# Substitutions in a nanobody against a Flavobacterium DUF7793 protein

The starting design was a 123-residue nanobody modelled against a largely helical surface of a DUF7793 domain-containing protein from Flavobacterium. All structures and binding outcomes here were predicted, not measured.

Target sequence: MTELENEFIRFWIVDGILYSKFKREVNFDLDIIKKLIETRHAISNNVNQYWCYDVKEANEFPKECRDYADIHGQDFLFACALVINSHIQKFLFNTFLKLKKSKIPFQAFTDNEKAMEWLMEIKAKNES

Starting nanobody: QVQLQESGGGLVQAGGSLRLSCTTSGLTFSKALLSWFRQAPGEEREFVGAIIRSGDRTDYADSVKGRFTISRDNAKNTFYLQMNSLKTEDTAVYYCAAVGLGLPFFPPGIIYWGQGTQVTVSS

Residues are numbered sequentially along each chain, not by an antibody scheme. The binder's CDR3 loop made most of the contacts, laying a nonpolar stretch from L101 to I111 against target residues such as W51, F61, F93 and F96. Framework residues F37, F47 and W113 met the target helix carrying I88, F91 and L92. In CDR2, I52 and R57 touched target L99, and D59 formed a salt bridge with target K98.

## P to G at position 107

In CDR3, P107 rested on target V55, F61 and L82. The glycine variant was predicted to bind about as well as the starting design, which remained the current lead. G107 only grazed target V55, F61 and F93, suggesting that the proline ring was dispensable.

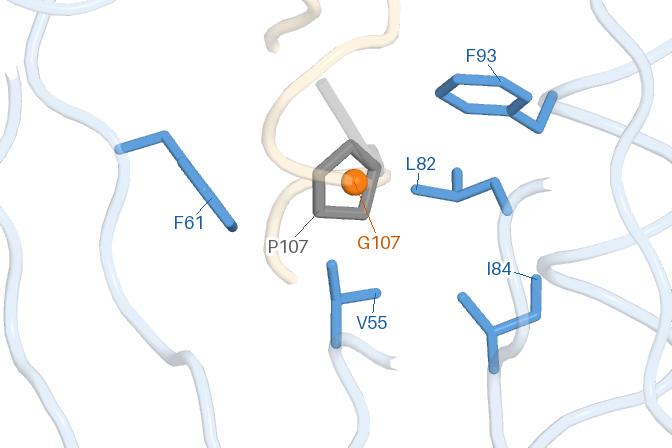
P to G at position 107 near target V55, F61 and L82, with the old side chain gray, the new residue orange and the target blue. These views use one predicted model apiece and draw its polar contacts as dashes; the discussion ignores those that don't recur across predictions.

## P to F at position 104

The binder's P104 touched target Q74 and F106. In the model, phenylalanine left binding no better or worse, and it was not kept. The larger ring also reached target G73, L77, C80 and I104, and its backbone hydrogen-bonded to target D70. The contacts did not explain why this brought no gain.

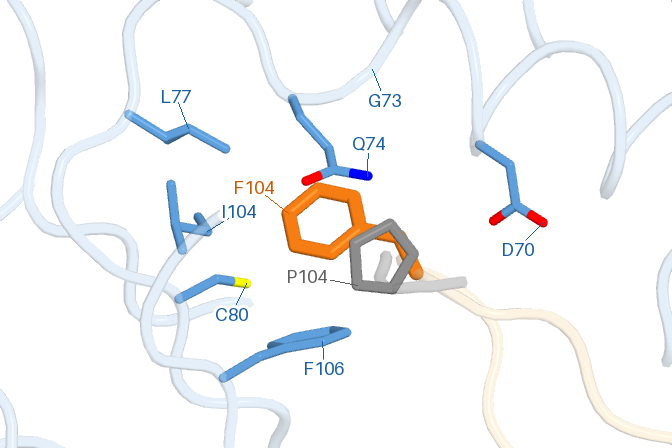
P to F at position 104, among target Q74, L77 and F106.

## P to T at position 107

Threonine next replaced the proline lying against target V55, F61 and L82. Predicted engagement remained steady, and the current lead stood. T107 made only glancing contact with target A58, N59 and F61, again implying that a small residue could serve without close packing.

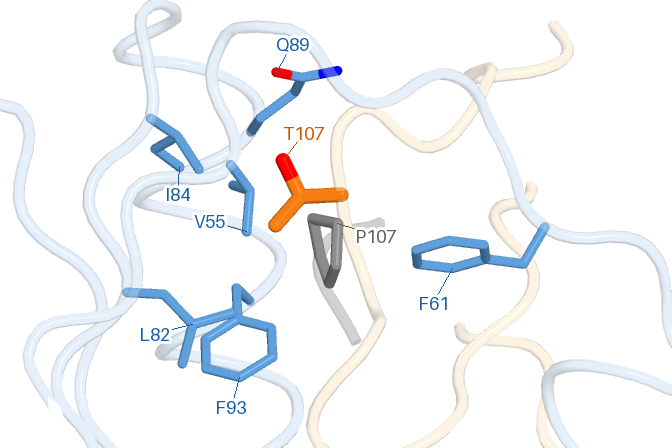
P to T at position 107, with target V55, F61 and L82.

## G to S at position 109

G109 of CDR3 lay just within reach of target R66 and Q89. The serine variant was expected to bind much like the current lead and was set aside. S109 merely brushed target N59 and Q89, so its hydroxyl apparently found no useful partner.

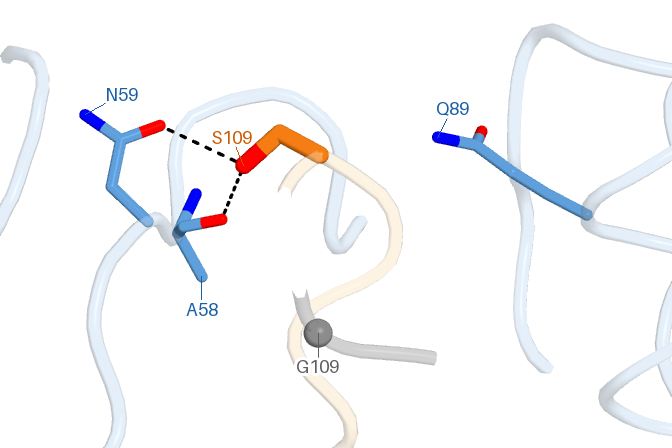
G to S at position 109 near target N59 and Q89, with the old binder laid onto the new pose.

## K to N at position 31

In CDR1, K31 sat close to another positive charge, target K100. In the model, asparagine made the binder better at binding, and this variant became the current lead. N31 hydrogen-bonded to target D70. The neutral amide probably helped by removing a repulsion while supplying a polar contact.

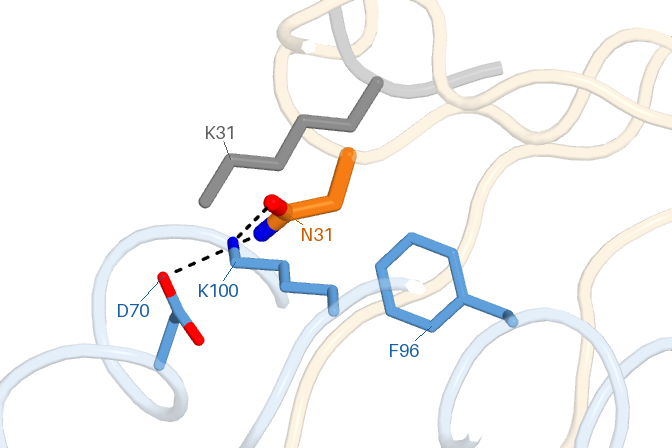
K to N at position 31, with target D70, F96 and K100.

## G to L at position 102

The binder's G102 had only slight contact with target R66 and F93. With leucine there, computed engagement held steady, so glycine stayed. L102 leaned on target R66, but a flexible, charged neighbor may have offered little reward for a nonpolar side chain.

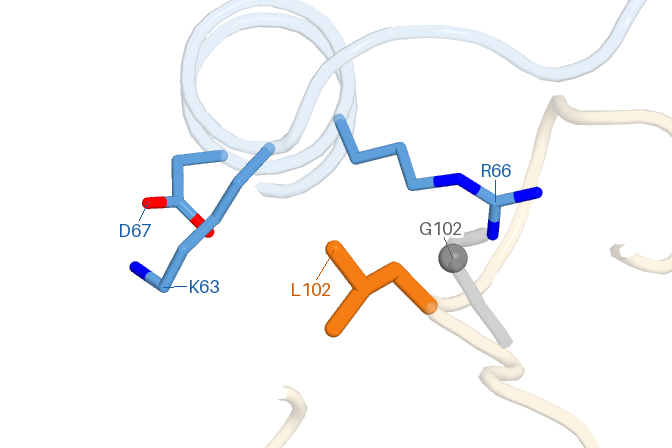
G to L at position 102, beside target K63, R66 and D67.

## F to E at position 29

F29 of CDR1 lay against target R66. The glutamate variant was predicted to bind about as well as the current lead and was not adopted. E29 formed a salt bridge with target R66 and touched K63, plausibly trading aromatic packing for a charge pair of similar worth.

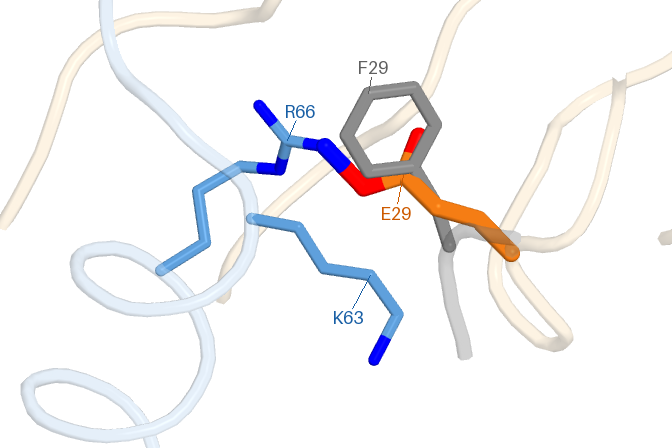
F to E at position 29, beside target K63 and R66.

## D to P at position 59 and P to S at position 108

The binder's D59 paired with target K98 and touched L99, while its P108 sat on target I84, Q89 and F93. In the model, the two substitutions left binding worse, and both were dropped.

P59 retained only target L99, S108 scarcely reached target V55 and A58, and the binder's R57 lost its hydrogen bond to the L99 backbone. The missing polar bonds, the lost nonpolar packing or both could have been responsible.

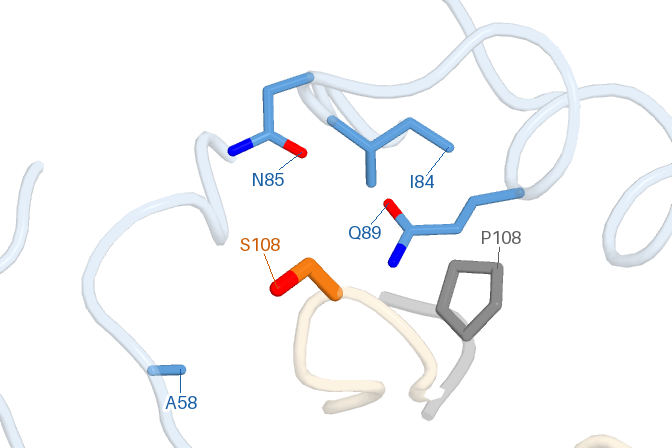
P to S at position 108 near target A58, I84 and Q89, with the old binder laid onto the new pose.

## L to R at position 103

L103 of CDR3 nestled against target F93, L97 and F106 and shared a backbone hydrogen bond with D70. With arginine, predicted engagement faded, so leucine was retained. R103 gained a salt bridge to target D70 but gave up the nonpolar contacts, and the binder's F29, F105 and I111 also lost packing. The charge pair apparently could not repay this wider disturbance.

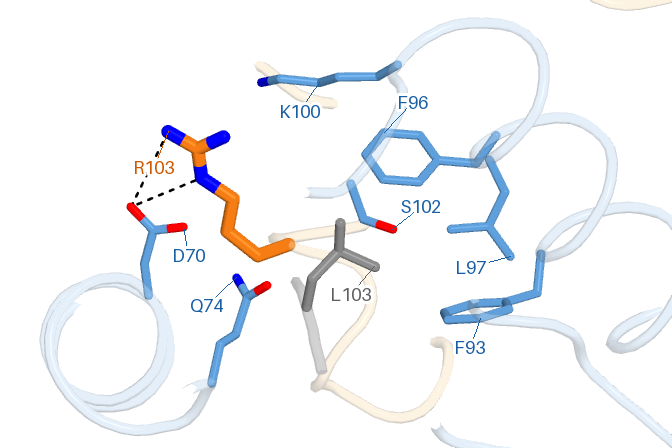
L to R at position 103, with target D70, F93 and L97.

## I to S at position 52 and G to D at position 109

The binder's I52 contacted target F96, L99 and K100, and its G109 backbone hydrogen-bonded to target Q89. The double variant was predicted to bind far less avidly than the current lead and was discarded.

It could not be placed reliably on the target, so its contacts were unknown. Removing a hydrophobic side chain from CDR2 or putting a charge in place of a flexible glycine might each have done harm.

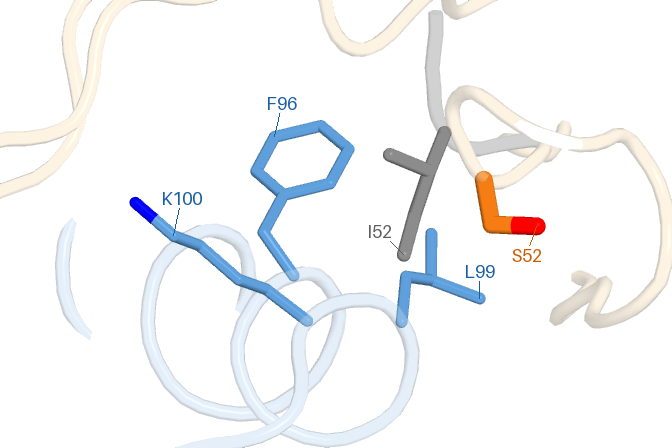
I to S at position 52, with target F96, L99 and K100.

## F to S at position 29 and G to R at position 100

Both binder residues met target R66, F29 through packing and G100 through a backbone hydrogen bond. In the model, the pair of substitutions improved binding, and both joined N31 in the current lead.

R100 formed a salt bridge with target E60, although it also lay against the like-charged R66, which S29 now hardly reached. The bridge was a plausible source of the gain, but neither substitution was tested alone.

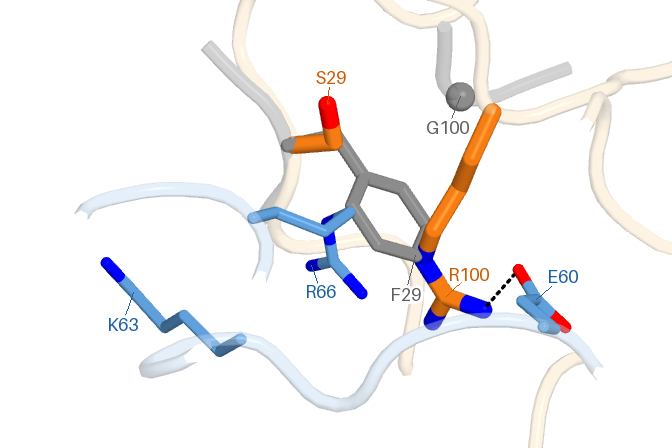
G to R at position 100 and F to S at position 29, with target E60, K63 and R66.

## P to H at position 107

In the current lead, P107 touched target V55, A58 and F61. Computed engagement weakened with histidine, which was not kept. H107 hydrogen-bonded to the target backbone at A58, N59 and E60, but the binder's F105 lost a backbone bond to target Y53, and its F106 left target F61 and R66. Since glycine and threonine had been tolerated earlier, the bulkier ring probably displaced the loop.

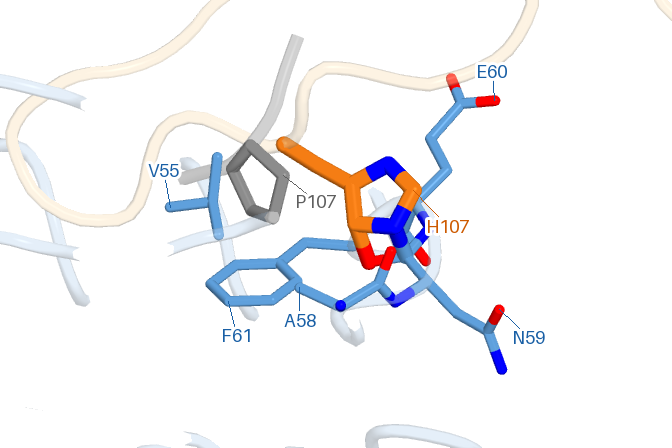
P to H at position 107, beside target A58, N59, E60 and F61.

## F to S at position 106 and P to I at position 108

The binder's F106 rested on target F61 and R66, and its P108 on target L82, I84 and Q89. This variant was expected to bind less avidly than the current lead and was dropped.

Both new residues kept those partners, and I108 added target F93, so the contacts did not explain the decline. Losing proline's restraint on the loop was one possibility.

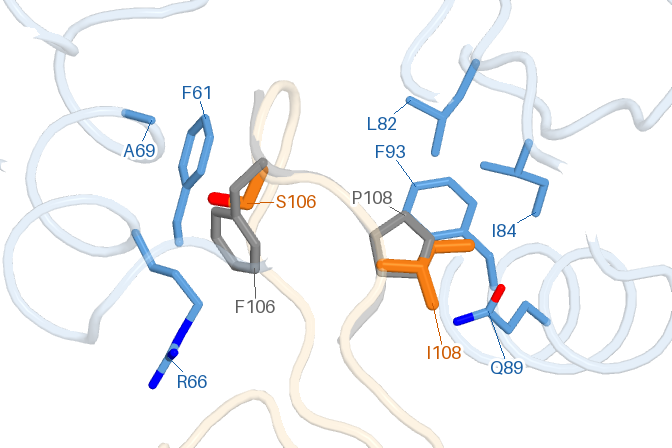
P to I at position 108 and F to S at position 106, with target F61, R66, I84 and Q89.

## L to D at position 103 and F to Y at position 106

The binder's L103 now touched target F96, S102 and F106, while its own F106 met target F61 and R66. In the model, these substitutions left binding no better or worse, and neither was carried forward.

D103 hydrogen-bonded to target Q74. Y106 kept the old packing, added target A69 and hydrogen-bonded to D70. These gains may have offset the loss of leucine's contacts.

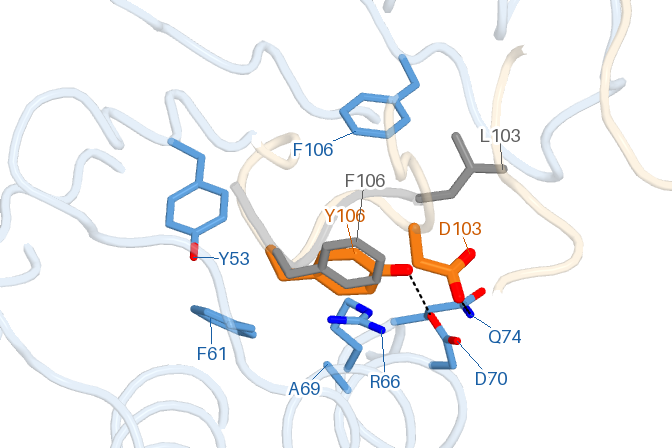
L to D at position 103 and F to Y at position 106, with target F61, R66, D70 and Q74.

## F to T at position 106 and I to L at position 110

In CDR3, F106 lay on target F61 and R66, whereas I110 only skimmed target E60. The double variant's predicted engagement remained steady, leaving the current lead in place.

T106 held both partners and hydrogen-bonded to target D70, while L110 stayed peripheral. This suggested that position 106 did not need an aromatic ring.

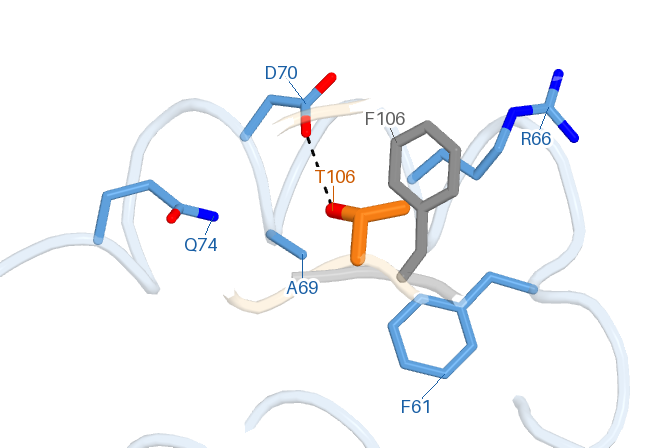
F to T at position 106, near target F61, R66 and D70.

## I to Y at position 111

I111 of CDR3 fitted against I88, Q89 and L92 on a target helix. The tyrosine variant was predicted to bind far less avidly than the current lead and was rejected.

Y111 lost target I88. The binder also lost the salt bridge from R100 to target E60 and some of the packing by L103. The ring was probably too large for this site and shifted the rest of the loop.

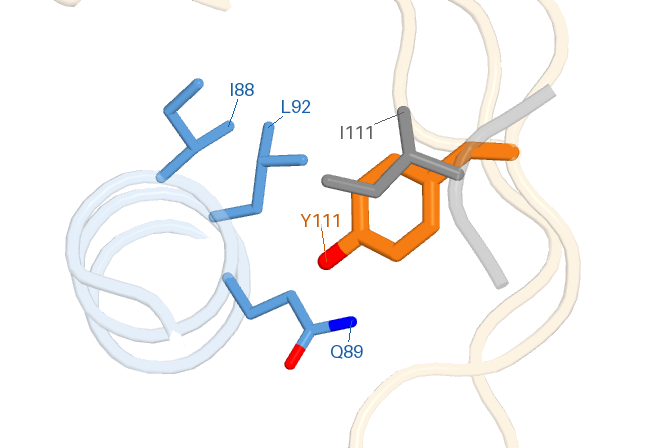
I to Y at position 111, against target I88, Q89 and L92.

## I to V at position 111

Valine then replaced the same isoleucine on target I88, Q89 and L92. In the model, binding was no better or worse, and isoleucine stayed. V111 gave up target Q89 but held I88 and L92, suggesting that these nonpolar partners mattered most.

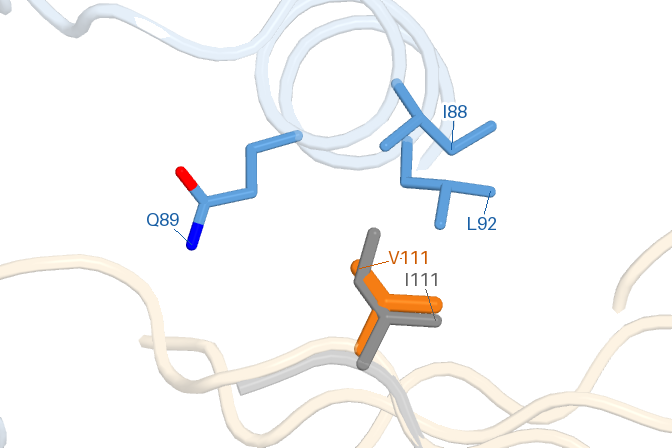
I to V at position 111, against target I88, Q89 and L92.

## F to V at position 106

The binder's F106, in contact with target F61 and R66, was changed on its own to valine. Predicted engagement intensified, and the variant became the current lead.

V106 touched only target R66, while the binder's L103 gained a backbone hydrogen bond to target D70. A compact nonpolar side chain may have let the loop settle better. That bond had also appeared in variants predicted to bind worse, however, so it was not a full explanation.

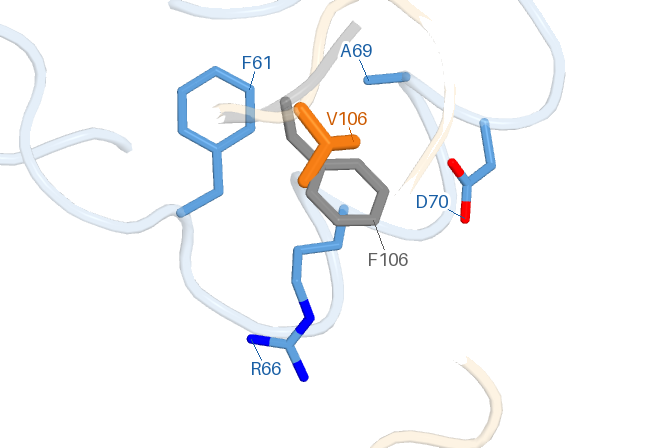
F to V at position 106, near target F61, R66 and D70.

## The final design

The best design combined K to N at position 31, F to S at position 29, G to R at position 100 and F to V at position 106. It was predicted to bind far better than the starting nanobody, with a confidently modelled interface.

Final sequence: QVQLQESGGGLVQAGGSLRLSCTTSGLTSSNALLSWFRQAPGEEREFVGAIIRSGDRTDYADSVKGRFTISRDNAKNTFYLQMNSLKTEDTAVYYCAAVRLGLPFVPPGIIYWGQGTQVTVSS

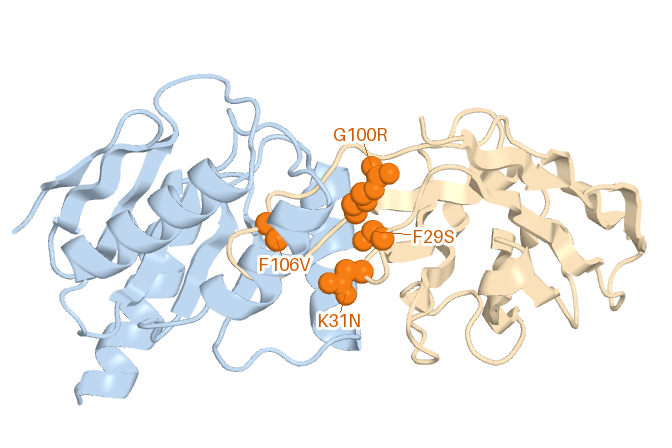
The final complex, with the target pale blue, the binder pale orange and the substituted side chains as orange spheres.

## What this target wants from a binder

The predictions favored a mostly nonpolar CDR3, with L101, L103, F105 and P108 covering hydrophobic parts of the target. The binder's L33, F37, F47, I52 and W113 lined the target helix from I88 to L99. Position 111 suited a branched aliphatic residue, position 107 a small one, and position 106 did best with valine.

Around this core, the predictions favored a neutral hydrogen-bonding residue at position 31, near target D70 and K100. They also favored arginine at position 100, facing target E60, when accompanied by serine at 29. The binder's D59 kept its salt bridge to target K98.

They disfavored lysine at 31, arginine at 103, histidine at 107 and especially tyrosine at 111. Replacing I52, D59 or P108, or placing aspartate at 109, also looked risky, though only paired substitutions tested these. Extra contacts alone were a poor guide, since a new hydrogen bond or salt bridge could come at the cost of packing elsewhere in the loop.